The binder, an antibody Fv, covered a largely hydrophobic surface of the predicted beta-glucosidase Psu2 from Rahnella: a helix and its tail at the end of the sequence shown, plus a short strand near the beginning. All structures and binding outcomes here came from computation, and none was measured.

Target: MRSLKISSAVIYFMAKGEKLTRQQVFGQQGNPVYAIWPLGRKWGVAYHDGKRWVSLSYIPLISERDAYDCLICHYYSKF

Starting design: VH: QVQLVQSGAEVKKPGASVKVSCKAFGYTFLSVPIHWVRQAPGQGLEWVGWILPVSGITRYAQKFQGRVTMTRDTSISTAYMELSRLRSDDTAVYYCARDAELQPLTMESWGQGTMVTVSS VL: DIQMTQSPSSVSASVGDRVTIACQASQYIKNNLNWYQQRPGKAPQLLIYAASTLHSGVPSRFSGSGSGTDFTLTINSLQPEDFATYYCQQRNTLPLTFGGGTKLEIK

HC and LC mark the binder's heavy and light chains, numbered sequentially rather than by an antibody scheme. Each variant was built on the current lead, initially the starting design.

## Variant 1: HC V54Y and S55G

In CDR-H2, HC Val54 rested against target Asp69 and Cys73, while HC Ser55 grazed Cys73. Introducing V54Y and S55G left predicted binding about the same, so neither was kept. The tyrosine had the same partners and the glycine no stable contact, while HC Ile57 picked up target Cys73.

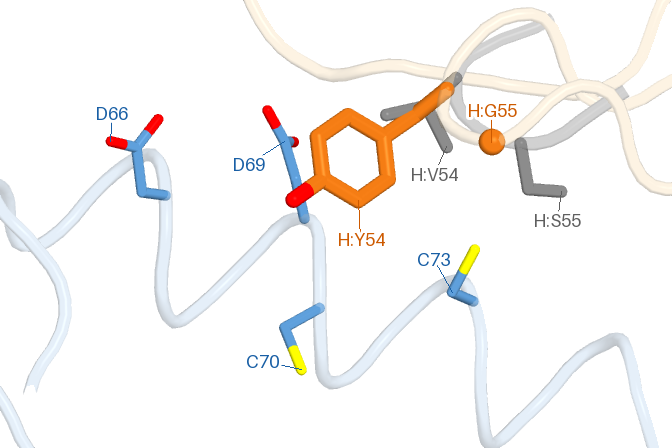
HC V54Y and S55G (old side chains gray, new orange) near target Asp66, Asp69, Cys70 and Cys73 (blue). In every panel, a dashed line is a polar contact in that particular model; only those that persist from model to model count as bonds in the text.

## Variant 2: HC S31N and L52N

HC Ser31 in CDR-H1 skimmed the target helix, and HC Leu52 in CDR-H2 packed against its Ile72, Cys73 and Tyr76. The predicted consequence of S31N with L52N was a large loss of binding. No reliable pose emerged. A polar amide probably suited the leucine's hydrophobic patch poorly, though neither change was tested alone.

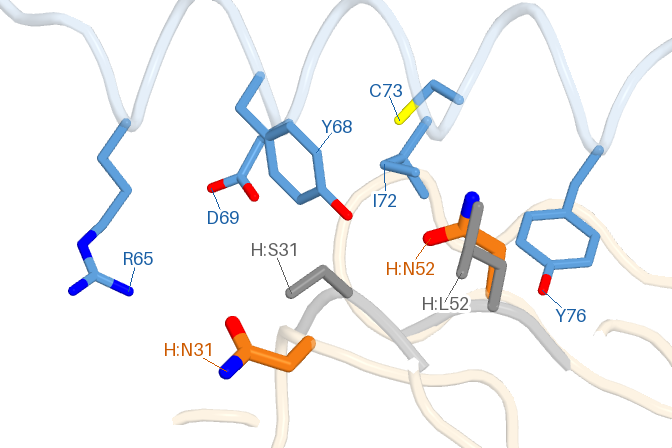
HC S31N and L52N on the lead's pose, near target Asp69, Ile72, Cys73 and Tyr76.

## Variant 3: HC L105E

HC Leu105 in CDR-H3 leaned on target Phe79. Against the current lead, L105E lost on predicted binding. Its placement was uncertain, but burying a carboxylate beside a phenyl ring would likely be costly.

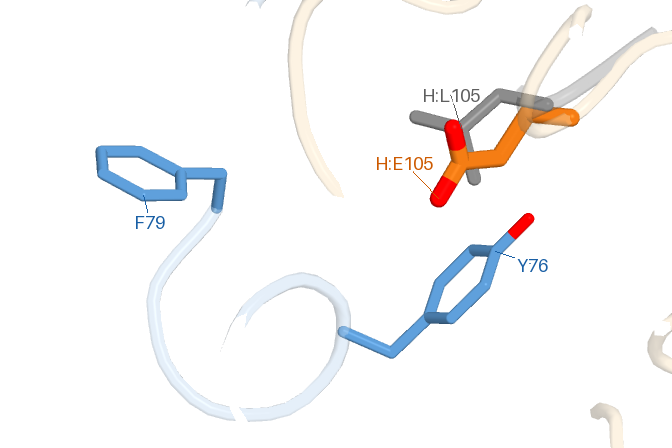
HC L105E beside target Tyr76 and Phe79.

## Variant 4: HC R59W

HC Arg59 in CDR-H2 hydrogen-bonded to the backbone of target Ser77 and Phe79 and lay against Phe79. Benchmarked against the current lead, R59W ranked lower for computed binding. The pose was unresolved, but tryptophan presumably could not replace arginine's multiple hydrogen-bond donors at the helix end.

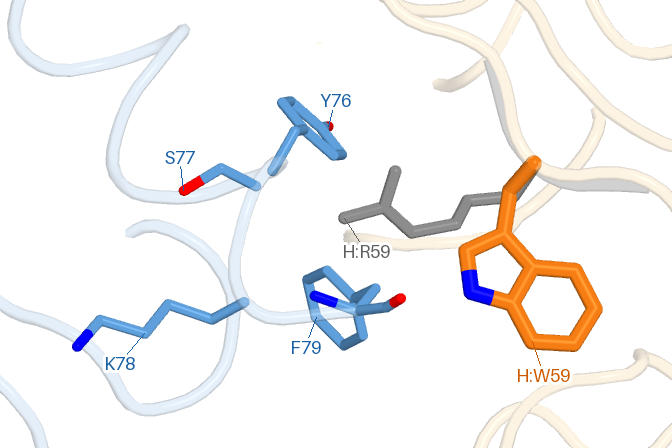
HC R59W on the lead's pose, near target Ser77 and Phe79.

## Variant 5: HC W50T and R59Y

HC Trp50 in CDR-H2 contacted target Tyr76, while HC Arg59 held the target's tail. With W50T and R59Y, predicted affinity fell steeply. The complex could not be modelled reliably, perhaps because aromatic packing and backbone hydrogen bonds were lost together.

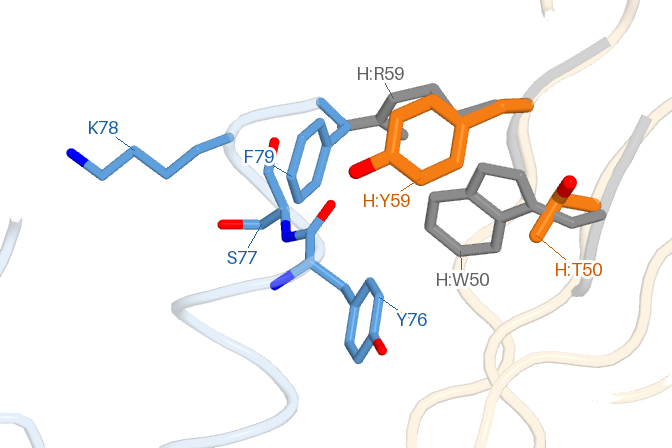
HC W50T and R59Y on the lead's pose, near target Tyr76, Ser77 and Phe79.

## Variant 6: HC I57L

HC Ile57 in CDR-H2 touched target Ser77. The I57L variant was a stronger predicted binder and became the current lead. Leucine kept that contact and also reached target Tyr76. Moving the branch point one carbon outward probably let the same hydrophobic bulk fit the ring better.

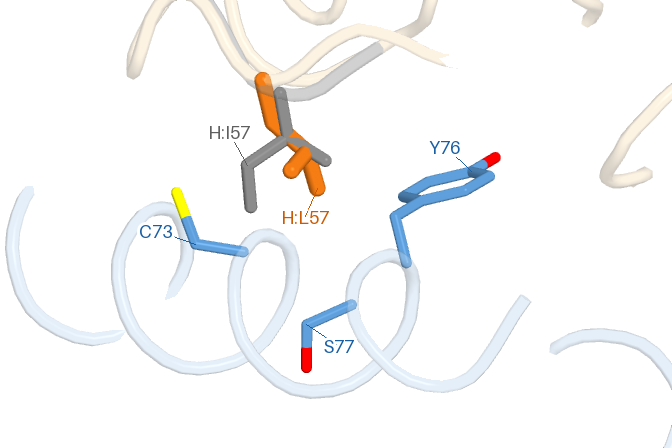
HC I57L beside target Cys73, Tyr76 and Ser77.

## Variant 7: HC D99W and P104K

In CDR-H3, HC Asp99 hydrogen-bonded to target Tyr76, and HC Pro104 nestled among target Ile6, Ser7, Tyr75 and Tyr76. Introducing D99W and P104K sharply lowered predicted binding. Without a trustworthy pose, a lost hydrogen bond, crowding and a buried charge all remained possible causes.

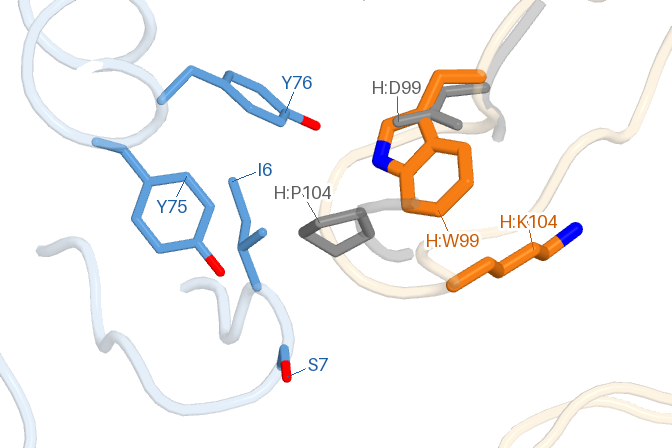
HC D99W and P104K on the lead's pose, near target Ile6, Ser7, Tyr75 and Tyr76.

## Variant 8: HC F29V and P33Y

In CDR-H1, HC Phe29 had no lasting target contact, whereas HC Pro33 met target Tyr76. F29V with P33Y brought a large predicted loss in complex formation. No convincing pose resulted. Tyrosine may have crowded the target's ring, and shrinking HC Phe29 may have unsettled the loop.

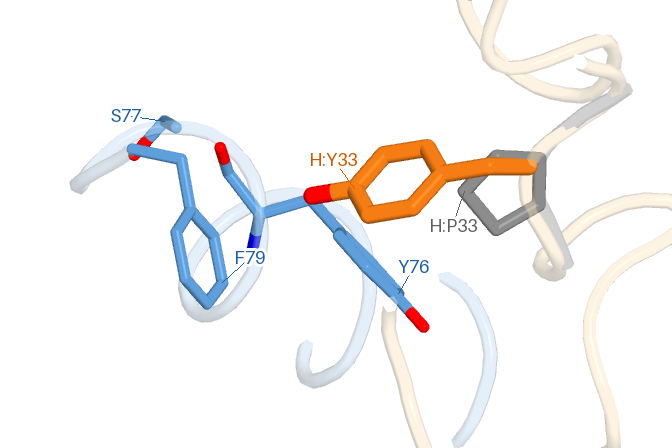
HC P33Y on the lead's pose, near target Tyr76, Ser77 and Phe79.

## Variant 9: HC F29D and L52S

HC Phe29 lay outside the interface, and HC Leu52 covered target Ile72, Cys73 and Tyr76. Against the current lead, F29D with L52S lost heavily on predicted binding. The contacts were uncertain. As in variant 2, a polar residue replaced the leucine, though a charge within CDR-H1 could also have hurt.

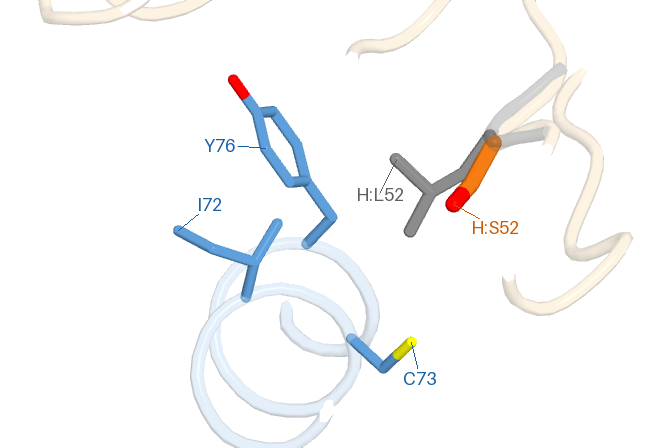
HC L52S on the lead's pose, near target Ile72, Cys73 and Tyr76.

## Variant 10: HC F29A and D99I

These changes replaced the noncontacting HC Phe29 and HC Asp99, the hydrogen-bond partner of target Tyr76. Compared with the current lead, the variant ranked far lower for computed binding. It could not be placed confidently. Isoleucine's side chain cannot make that bond, but lost support for CDR-H1 was also plausible.

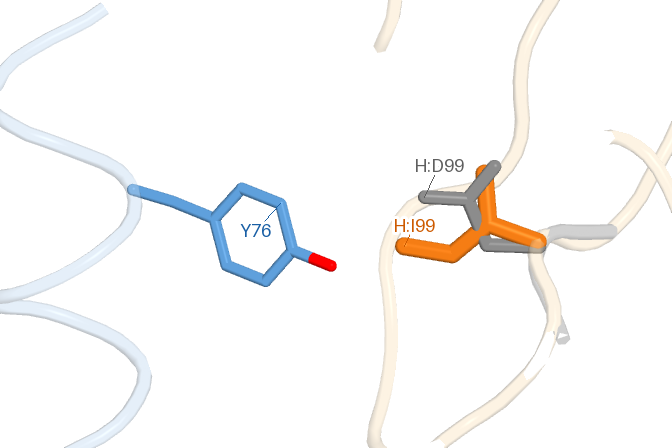
HC D99I on the lead's pose, near target Tyr76.

## Variant 11: HC S31R and P33Y

HC Ser31 brushed target Arg65, Tyr68, Asp69, Ile72 and Tyr76, and HC Pro33 sat against that last ring. With S31R and P33Y, predicted affinity dropped sharply. There was no dependable pose. Tyrosine at HC position 33 had now accompanied two large losses, suggesting crowding without isolating it.

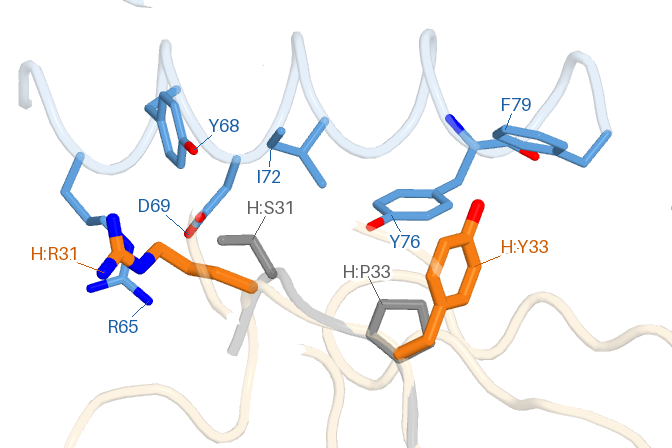
HC S31R and P33Y on the lead's pose, near target Arg65, Asp69, Ile72 and Tyr76.

## Variant 12: HC R59Y

HC Arg59 still hydrogen-bonded to the backbone of target Ser77 and Phe79. The R59Y variant was a weaker predicted binder than the current lead. Its geometry was uncertain, but a second aromatic replacement faring worse pointed to those bonds. The larger loss in variant 5 suggested that W50T had added its own cost, although the lead then differed.

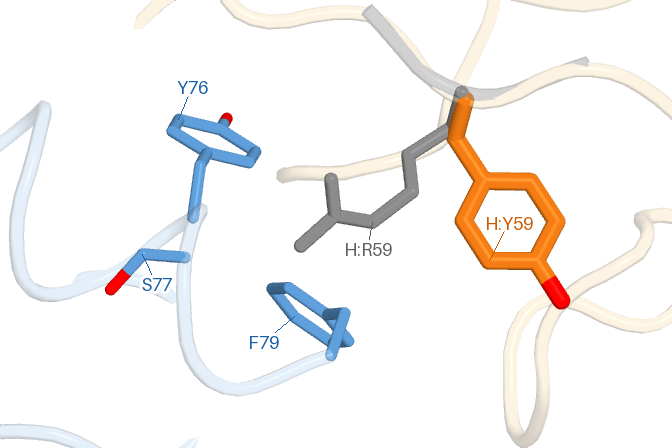
HC R59Y beside target Tyr76, Ser77 and Phe79.

## Variant 13: HC P33L

HC Pro33 packed against target Tyr76. Introducing P33L raised predicted binding, and the change joined I57L in the current lead. Leucine touched the same residue, so the contacts alone did not explain the gain. A flexible aliphatic side chain may have filled the space more snugly.

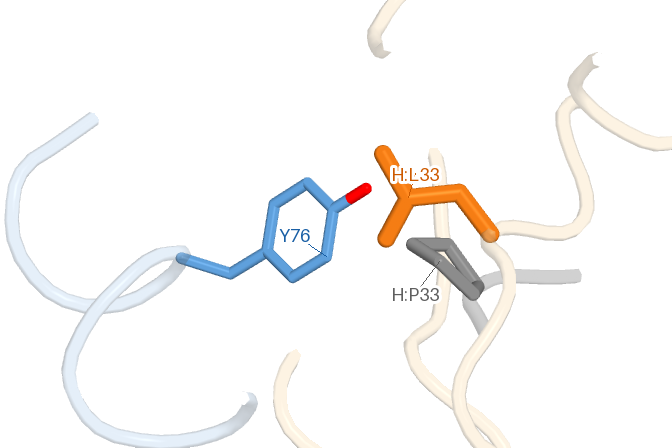
HC P33L beside target Tyr76.

## Variant 14: HC L33F

HC Leu33 now lay against target Tyr76. The computed consequence of L33F was a large loss of binding. No credible pose emerged. Together with both P33Y variants, this suggested room for leucine but not for a rigid aromatic ring.

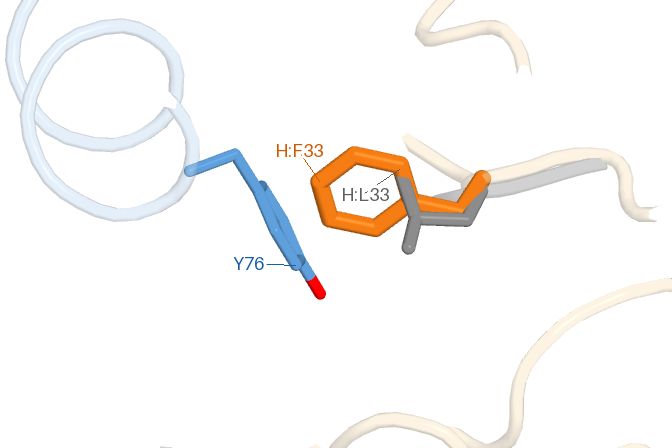
HC L33F on the lead's pose, near target Tyr76.

## Variant 15: HC P104V

HC Pro104 bridged target Ile6 and Ser7 on one side and target Tyr75 and Tyr76 on the other. Against the current lead, P104V lost on predicted binding. Valine retained both tyrosines but gave up target Ile6 and Ser7. Proline's ring probably shaped the loop to meet both segments.

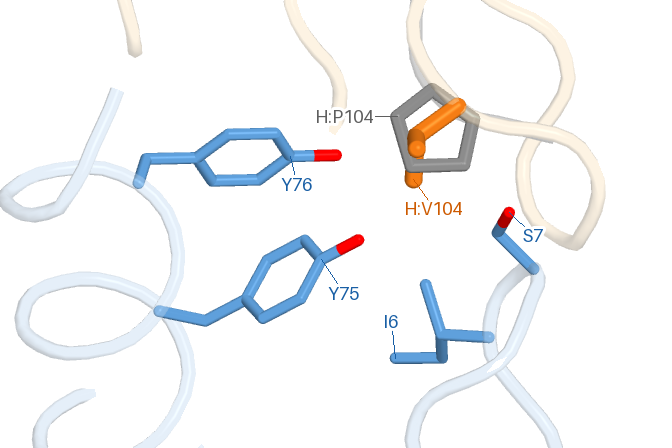
HC P104V beside target Ile6, Ser7, Tyr75 and Tyr76.

## Variant 16: HC S31T and L105F

In the current lead, HC Ser31 hydrogen-bonded to target Asp69, and HC Leu105 touched target Phe79. Benchmarked against it, S31T with L105F ranked far higher for predicted binding, and both were kept. HC Thr31 traded the hydrogen bond for packing against target Tyr68, Asp69 and Ile72, while HC Phe105 spanned target Tyr76 and Phe79. The added methyl and the aromatic ring could each have buried more nonpolar surface, so neither earned sole credit.

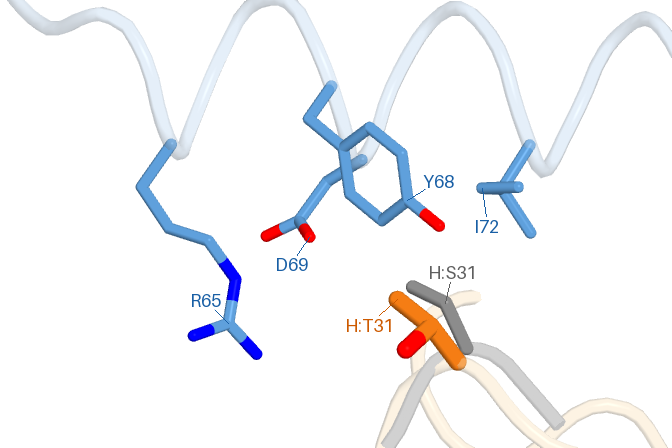
HC S31T beside target Arg65, Tyr68, Asp69 and Ile72.

## Variant 17: HC L102I

HC Leu102 in CDR-H3 rested on target Leu4. With L102I, predicted affinity fell. Isoleucine kept that contact and made a backbone-to-backbone hydrogen bond with target Ser7, which also gained a bond from LC Arg91. These contacts did not explain the loss, though branching near the backbone may have strained the loop.

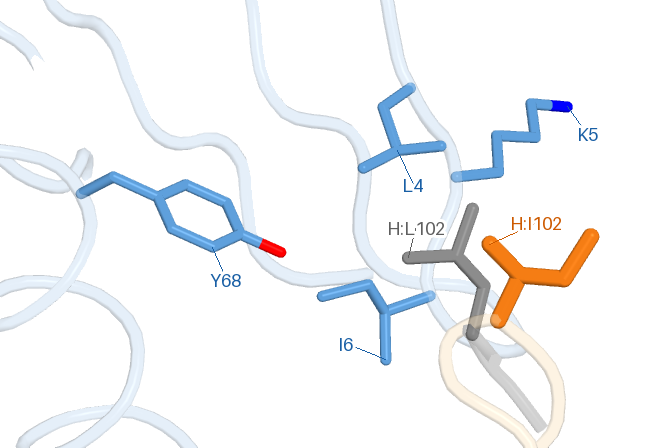
HC L102I beside target Leu4, Lys5, Ile6 and Tyr68.

## What this target wants

The best design carried HC S31T, P33L, I57L and L105F. It ranked far above the start for predicted binding, with a confidently modelled interface.

Final design: VH: QVQLVQSGAEVKKPGASVKVSCKAFGYTFLTVLIHWVRQAPGQGLEWVGWILPVSGLTRYAQKFQGRVTMTRDTSISTAYMELSRLRSDDTAVYYCARDAELQPFTMESWGQGTMVTVSS VL: DIQMTQSPSSVSASVGDRVTIACQASQYIKNNLNWYQQRPGKAPQLLIYAASTLHSGVPSRFSGSGSGTDFTLTINSLQPEDFATYYCQQRNTLPLTFGGGTKLEIK

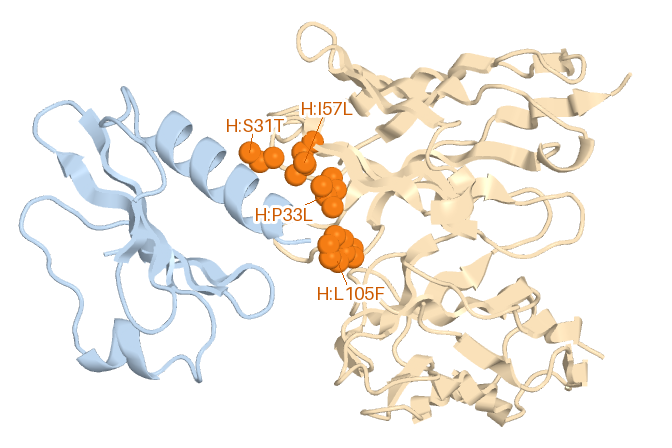
The final complex, with the target pale blue, the binder pale orange and side chains differing from the start as orange spheres.

The predictions favored a hydrophobic collar around target Tyr76, formed by HC Leu33, Leu52, Leu57, Pro104 and Phe105. At the target's tail, they favored HC Arg59 for backbone hydrogen bonds, with HC Phe105 and LC Leu94 against target Phe79. Compact HC Thr31 covered the earlier helix turns, while HC Leu102 and Pro104 engaged the strand and were preferred to isoleucine and valine, respectively.

They disfavored aromatics at HC positions 33 and 59 and glutamate at 105. Polar residues at HC position 52 and replacements of HC Phe29, Trp50 or Asp99 also looked risky, although that evidence came only from paired changes, and those last three residues were not among the final contacts.